The target is glutaredoxin 2 from Thermovibrio, and the binder is a small helical protein of 82 residues.

Target sequence: MRLLFFSSARCSVCEPLKEKVKAAAEEFGVEFKELPLEQFPQEAAQRLIFSAPTVVAEEEGRELRRWSGVFSVESVREFLRRYKS

Starting binder, the first reference: PLEEIIERLKKLKKEELKKVLEILKMMEEGADEEEMREKVREYSRKHGPNVAELIYSVVMASRDPEILKKLIKVVEELIKEQ

The predicted pose of the binder on its target:
Amino acid sequence: MRLLFFSSARCSVCEPLKEKVKAAAEEFGVEFKELPLEQFPQEAAQRLIFSAPTVVAEEEGRELRRWSGVFSVESVREFLRRYKS
Amino acid sequence: PLEEIIERLKKLKKEELKKVLEILKMMEEGADEEEMREKVREYSRKHGPNVAELIYSVVMASRDPEILKKLIKVVEELIKEQ
């Protein structure tokens, strides 16, 4: 499993949120990858990413869950805790 | 990128153009991202990957309100021409 963090240069909250989500992934031994929308348009299109920030949890190309809009890092941590348990 | 989107829209069939217009109207009415995603997935399965990619590009460009208004008018005109 890995977390994909879709970010944007126009997203002022993305950098601090990225650091918190990355730390959560590391806590549970989960791979983390940042994908700026401006640099990874095909990856964003394939997953219908309409805005930043968006976090996608996936395994072997299959989406397990996503977080977009207003969400807490704790909800991401809770998902990881359940999945990795 | 807007000119490329418009040229690709000109190549769509009337049925496909009507689907693009529906999505643009949903955006104008303030549909949330989940509603938009569900609708785009529905049309992508029906019309294939090339049309799906064009629809995604239309949605992303239309996040600018002025482009949204322009694309609605363009698509309405294209539908009338067929």

Nobody has made or tested any binder described here: the structures and the effects on binding are all computed, and whether any design really binds is unknown.

What does M60Q do, a mutation that replaces methionine with glutamine on the binder's helix 4? The variant is predicted to weaken binding greatly, so the reference stays as it is. There, the binder's Met60 packs against Phe50, an aromatic residue in a target loop. The model finds no reliable placement for Gln60, so its contacts cannot be read. A polar side chain is probably a poor match for a spot that offers an aromatic ring.

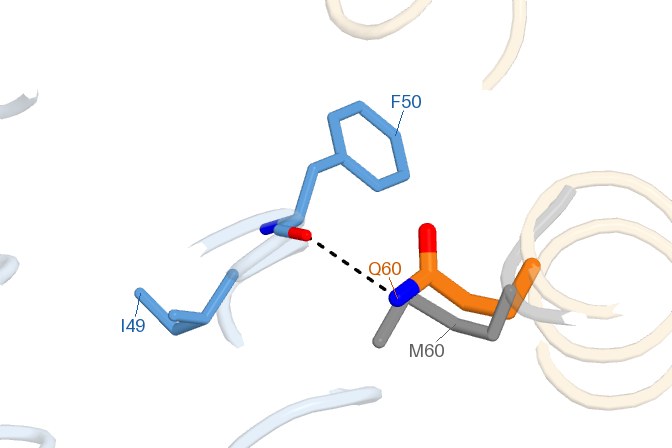
M60Q, with the old side chain in gray, the new one in orange and the target's Ile49 and Phe50 in blue. The close-ups each come from a single predicted structure, whose polar contacts are dashed; some don't hold up in repeat predictions, and the text doesn't count them.

One positive charge can stand in for another, so what follows from R63K, also on helix 4? Predicted affinity rises, and this variant becomes the new reference. Arg63 forms a hydrogen bond to the backbone of the target's Phe50, and Lys63 forms the same one. The listed contacts are therefore unchanged and do not explain the gain.

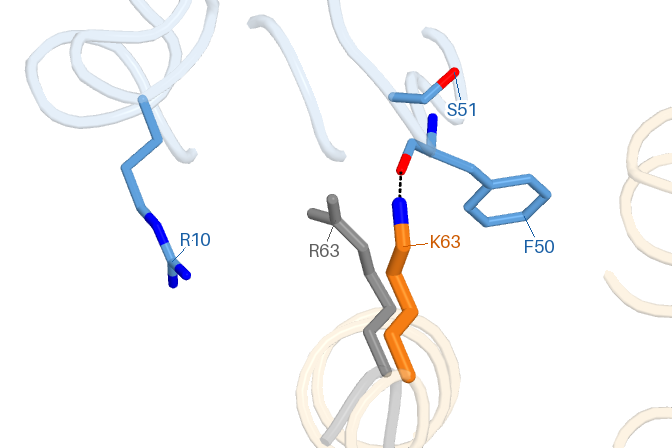
R63K beside the target's Arg10, Phe50 and Ser51.

Suppose two mutations arrive together on helix 4: Y56E, and K63R, which restores the starting arginine. How does the pair fare? It ranks far lower, and the reference is kept. In the reference, the binder's Tyr56 packs on the target's Ala44, Ala45, Leu48, Ile49 and Phe50 and hydrogen-bonds to the backbone of Ile49. The variant has no trustworthy pose. Since arginine and lysine at position 63 differed less than this, much of the loss may come from putting a charged residue where a broad aromatic one sat.

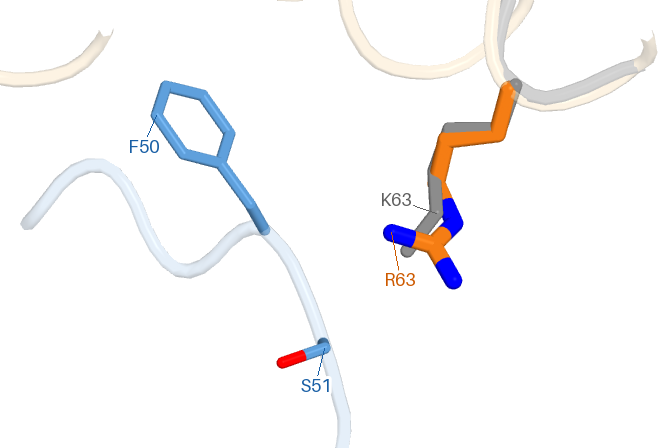
K63R, with the variant laid onto the earlier design's pose, near the target's Phe50 and Ser51.

Helix 3 also faces the target. What if it receives two phenylalanines at once, through E33F and V40F? Computed binding goes down sharply, and the reference does not change. Before the mutations, the binder's Glu33 packs on the target's Phe50 and hydrogen-bonds to Ser51 and Ser68, while Val40 packs on Leu48. Afterwards the model cannot place the interface with confidence. Two bulky rings may be too much for this surface, but the pair alone cannot say which one matters more.

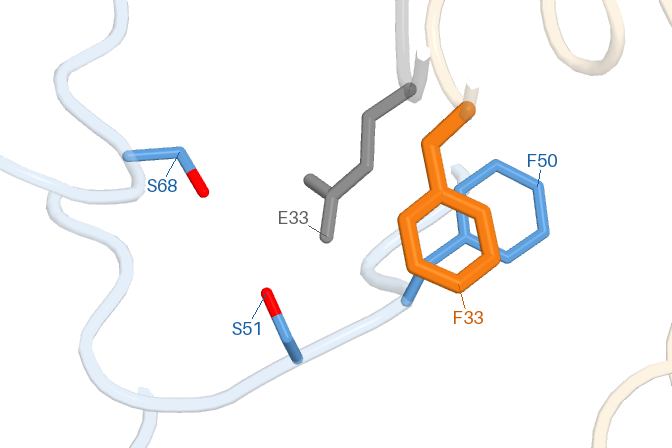
E33F beside the target's Phe50, Ser51 and Ser68.

Back at position 63, what does reversing the charge with K63E bring? The variant is expected to reduce affinity, and the reference keeps its lysine. Lys63 hydrogen-bonds to the backbone of the target's Phe50; Glu63 loses that bond and only grazes the same residue. The negative charge seems unable to replace what the positive one does here.

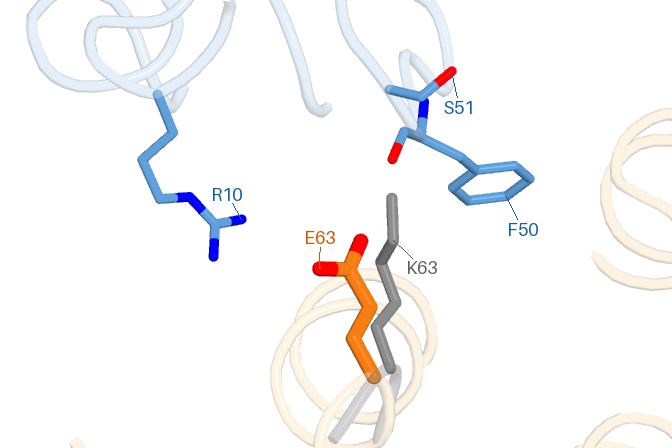
K63E beside the target's Arg10, Phe50 and Ser51.

On helix 3, Arg37 lies near a target residue of like charge, Arg66. What happens when R37Q removes the binder's charge? Predicted affinity falls steeply, so Arg37 remains. It hydrogen-bonds to the backbone of the target's Leu48 and packs on Leu48, Phe50 and Arg66. Gln37 keeps only the packing on Phe50. The lost hydrogen bond and packing probably outweigh any relief from the nearby like charge.

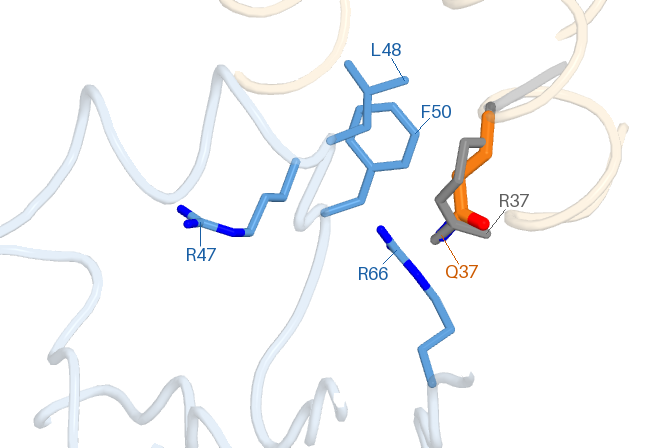
R37Q beside the target's Arg47, Leu48, Phe50 and Arg66.

Would an aromatic side chain serve at the same place, as in R37Y? This variant ranks much lower, and the reference stands. Tyr37 still packs on the target's Leu48 and Arg66, but it gives up the hydrogen bond to the Leu48 backbone and its own contact with Phe50. Nearby, the binder's Val40 gains packing on Phe50, while Glu33 loses its hydrogen bond to Ser68 and Arg41 no longer sits close to Arg66. The ring keeps some packing, yet that apparently does not make up for the lost polar contacts.

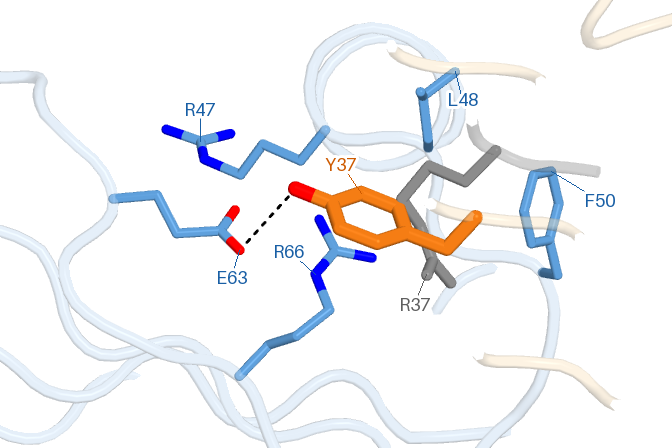
R37Y beside the target's Arg47, Leu48, Phe50, Glu63 and Arg66.

And R37F, the same ring without its hydroxyl group? It too is predicted to weaken binding greatly, and Arg37 is retained. Phe37 shows the same pattern as Tyr37: packing on the target's Leu48 and Arg66, no hydrogen bond to the Leu48 backbone, and the same shifts at Val40, Glu33 and Arg41. With or without the hydroxyl, an aromatic residue seems a poor substitute for arginine here.

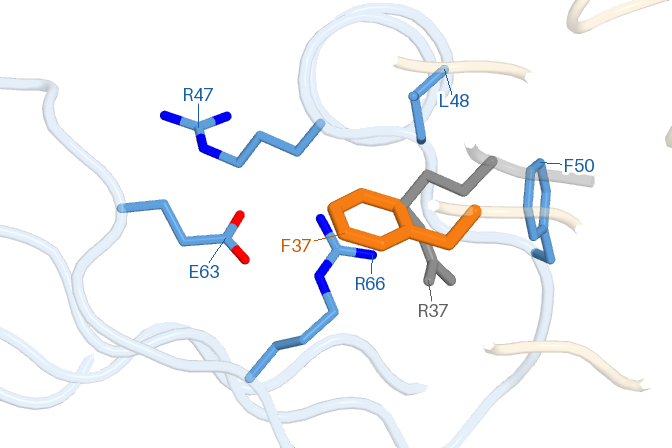
R37F beside the target's Arg47, Leu48, Phe50, Glu63 and Arg66.

What if both helices change together, with E33Y on helix 3 and Y56M on helix 4? Computed binding drops by a large margin, leaving the reference in place. The pair puts at risk Glu33's hydrogen bonds to the target's Ser51 and Ser68, and Tyr56's wide packing and its bond to the Ile49 backbone. No dependable pose emerges to show what survives. Methionine can pack but lacks tyrosine's polar group, which may contribute, though the two effects cannot be separated.

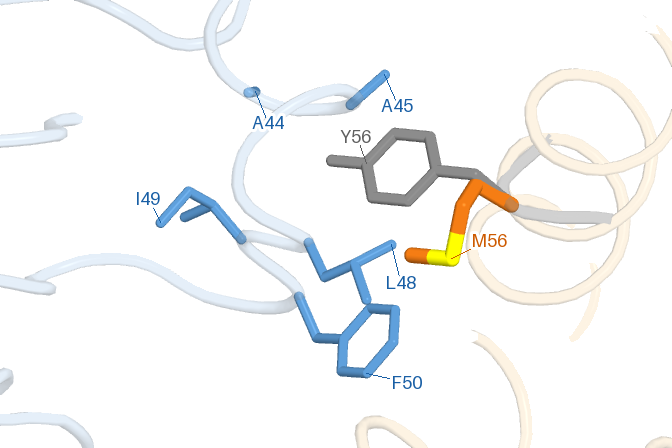
Y56M, with the variant laid onto the earlier design's pose, near the target's Ala44, Ala45, Leu48, Ile49 and Phe50.

How much does a small trim matter, such as V40A on helix 3? The variant ranks lower, though not drastically, and valine stays. Both Val40 and Ala40 pack on the target's Leu48, so the contact persists in kind. Alanine is smaller and probably covers less of the leucine.

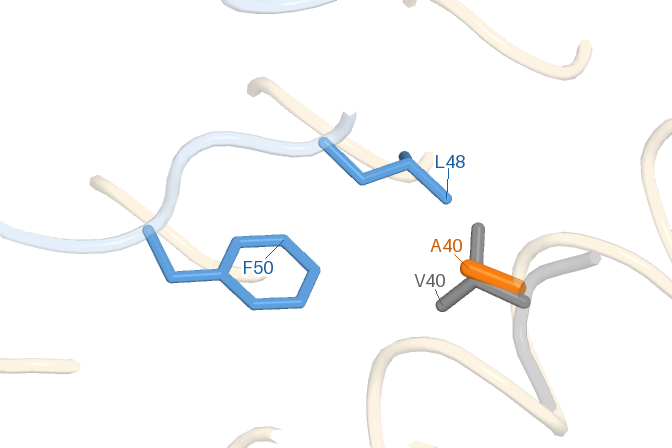
V40A beside the target's Leu48 and Phe50.

E33F appeared earlier with a partner; what does it do alone? It is expected to reduce affinity, and Glu33 is kept. Phe33 still packs on the target's Phe50 but loses the hydrogen bonds to Ser51 and Ser68, so added aromatic surface does not seem to repay the lost polar contacts. The drop is smaller than when V40F came along, so E33F by itself does not account for that whole loss.

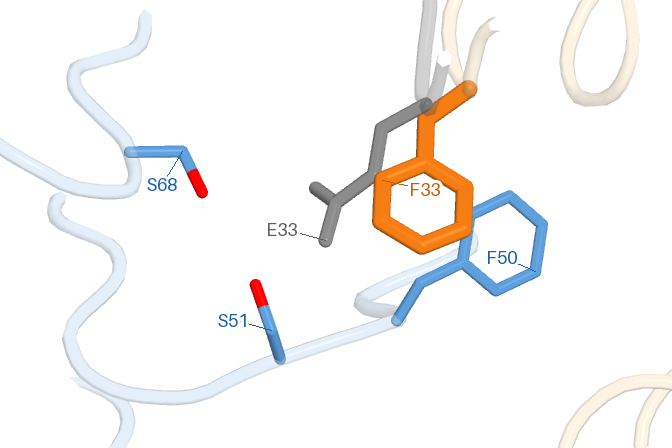
E33F, as a single mutation, beside the target's Phe50, Ser51 and Ser68.

Now take M27Y on helix 2 together with Y56F on helix 4: what is the result? Predicted affinity falls heavily, and the reference is unchanged. Position 27 has no lasting contact with the target before or after. Phe56 packs on the same five target residues as Tyr56, but the hydrogen bond to the Ile49 backbone is gone. That loss is a plausible cause, although M27Y could also contribute in ways the contacts do not show.

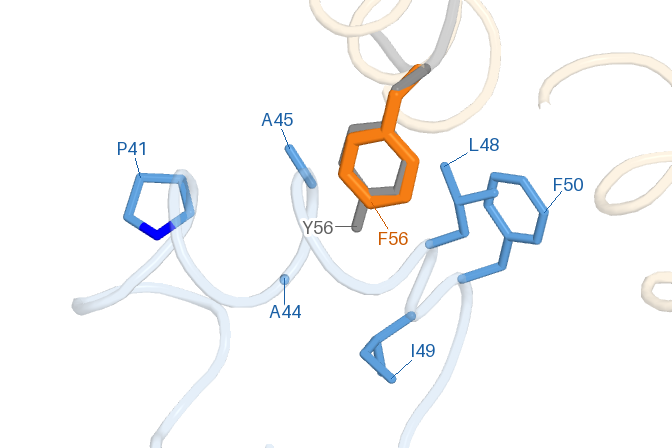
Y56F beside the target's Pro41, Ala44, Ala45, Leu48, Ile49 and Phe50.

What about E33T with K63I, which removes a charge from each of helices 3 and 4? The pair is predicted to weaken binding severely, so neither mutation is carried forward. In the reference, Glu33 hydrogen-bonds to the target's Ser51 and Ser68, and Lys63 to the backbone of Phe50. The variant's pose is too uncertain to read. Isoleucine has no polar group to renew the bond at position 63, which may be part of the problem, but the shares remain unknown.

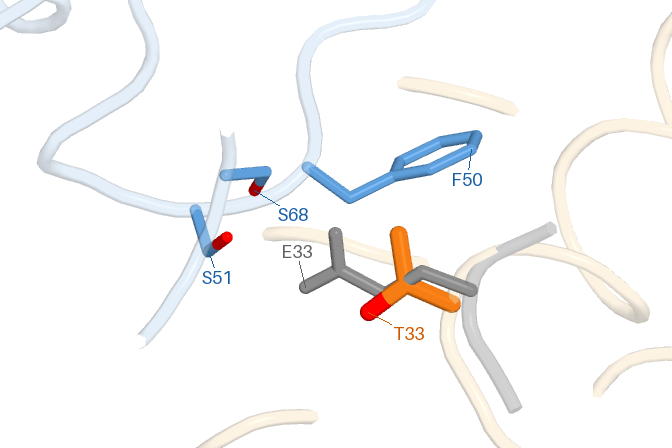
E33T beside the target's Phe50, Ser51 and Ser68.

Ser57, on helix 4, makes no steady contact with the target. What does S57F change? The variant is expected to enhance affinity, and it becomes the new reference. Phe57 packs on the target's Pro41, while the binder's Arg41 gives up its packing on Leu48. The new nonpolar contact probably more than offsets that loss.

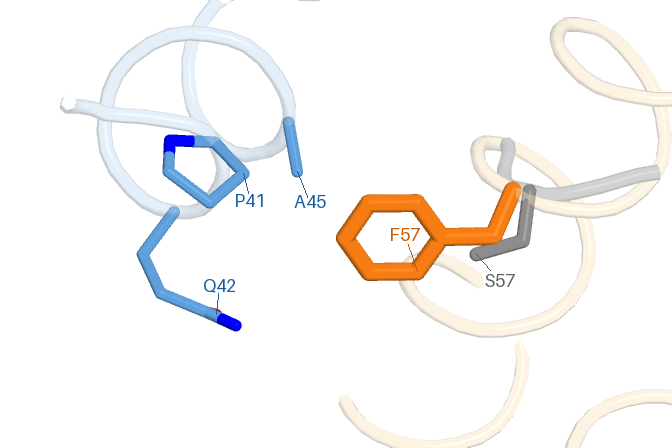
S57F beside the target's Pro41, Gln42 and Ala45.

Can mutations away from the target matter, such as S44K on helix 3 with I79V on helix 5? This variant ranks higher and becomes the reference. Neither position has a steady target contact before or after, so the contacts offer no explanation, and the pair does not show which mutation helps.

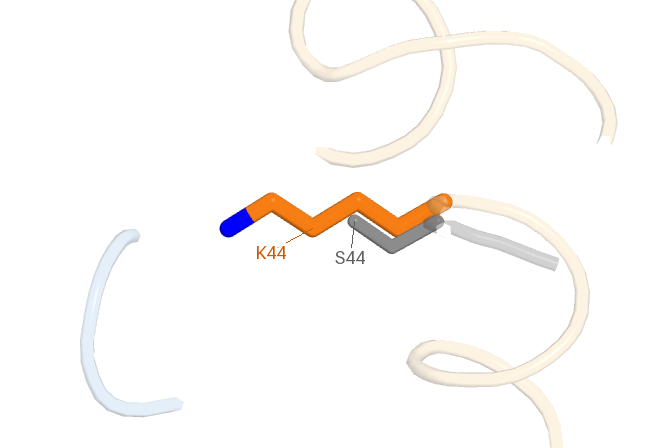
S44K, with no target residue close enough to be drawn.

If Arg37 sits near the target's Arg66, what does the opposite charge do, in R37E? Computed binding goes down sharply, and the reference keeps its arginine. Glu37 does form a salt bridge with Arg66 and still packs on Phe50, but it loses the hydrogen bond to the Leu48 backbone and the packing on Leu48. Around it, the binder's Val40 gains packing on Phe50, Arg41 on Leu48, and Lys44 a hydrogen bond to the backbone of the target's Gln46, while Met36 loses Phe50. The new attraction evidently does not compensate in the prediction, perhaps because the bond to Leu48 matters more.

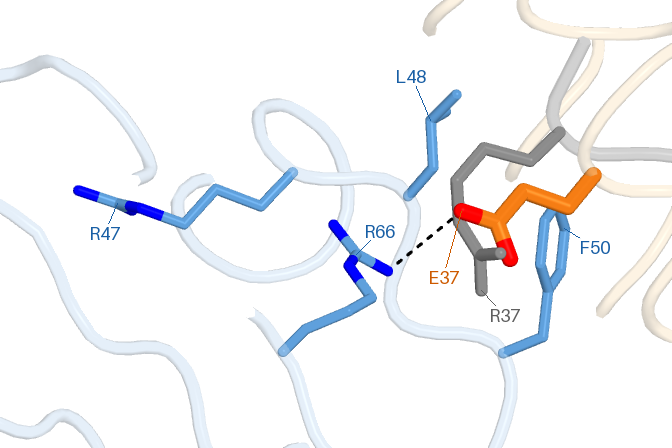
R37E beside the target's Arg47, Leu48, Phe50 and Arg66.

The best design overall is therefore the current reference, which carries R63K, S57F, S44K and I79V. Its predicted affinity is far above that of the starting binder.

Best design: PLEEIIERLKKLKKEELKKVLEILKMMEEGADEEEMREKVREYKRKHGPNVAELIYFVVMASKDPEILKKLIKVVEELVKEQ

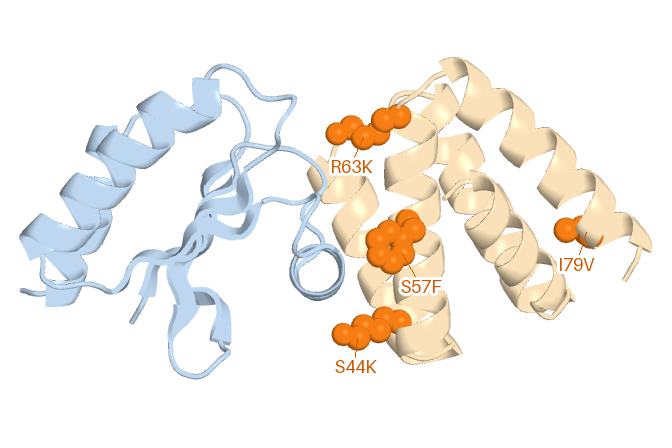
The whole final complex, with the target in pale blue, the binder in pale orange and the side chains that differ from the start as orange spheres.

What does this target want from a binder? The predictions favor a surface built around the loop from Leu48 to Ser51, with Phe50 at its center. Position 60 calls for a nonpolar side chain against Phe50, and glutamine does poorly. Met36 and Val59 pack there too, but were never varied.

Position 37 is the clearest case: arginine both packs and hydrogen-bonds to the Leu48 backbone, and none of the polar, aromatic or acidic replacements keeps that bond. A like charge nearby is not, by itself, a reason to remove a residue.

Position 56 favors tyrosine, which combines broad packing with a hydrogen bond to the Ile49 backbone; its replacements all rank far lower, but each was tried with a second mutation. Position 33 favors glutamate, bonded to Ser51, over phenylalanine; tyrosine and threonine were tried only in pairs. Position 63 favors lysine, with arginine behind it for reasons the contacts do not show, and glutamate is best avoided. At position 40, valine is preferred to alanine, while phenylalanine was tested only alongside E33F.

Position 57 rewards an aromatic side chain that reaches Pro41 and Ala45. The gain from S44K and I79V is a reminder that some predicted improvements have no visible cause at the interface.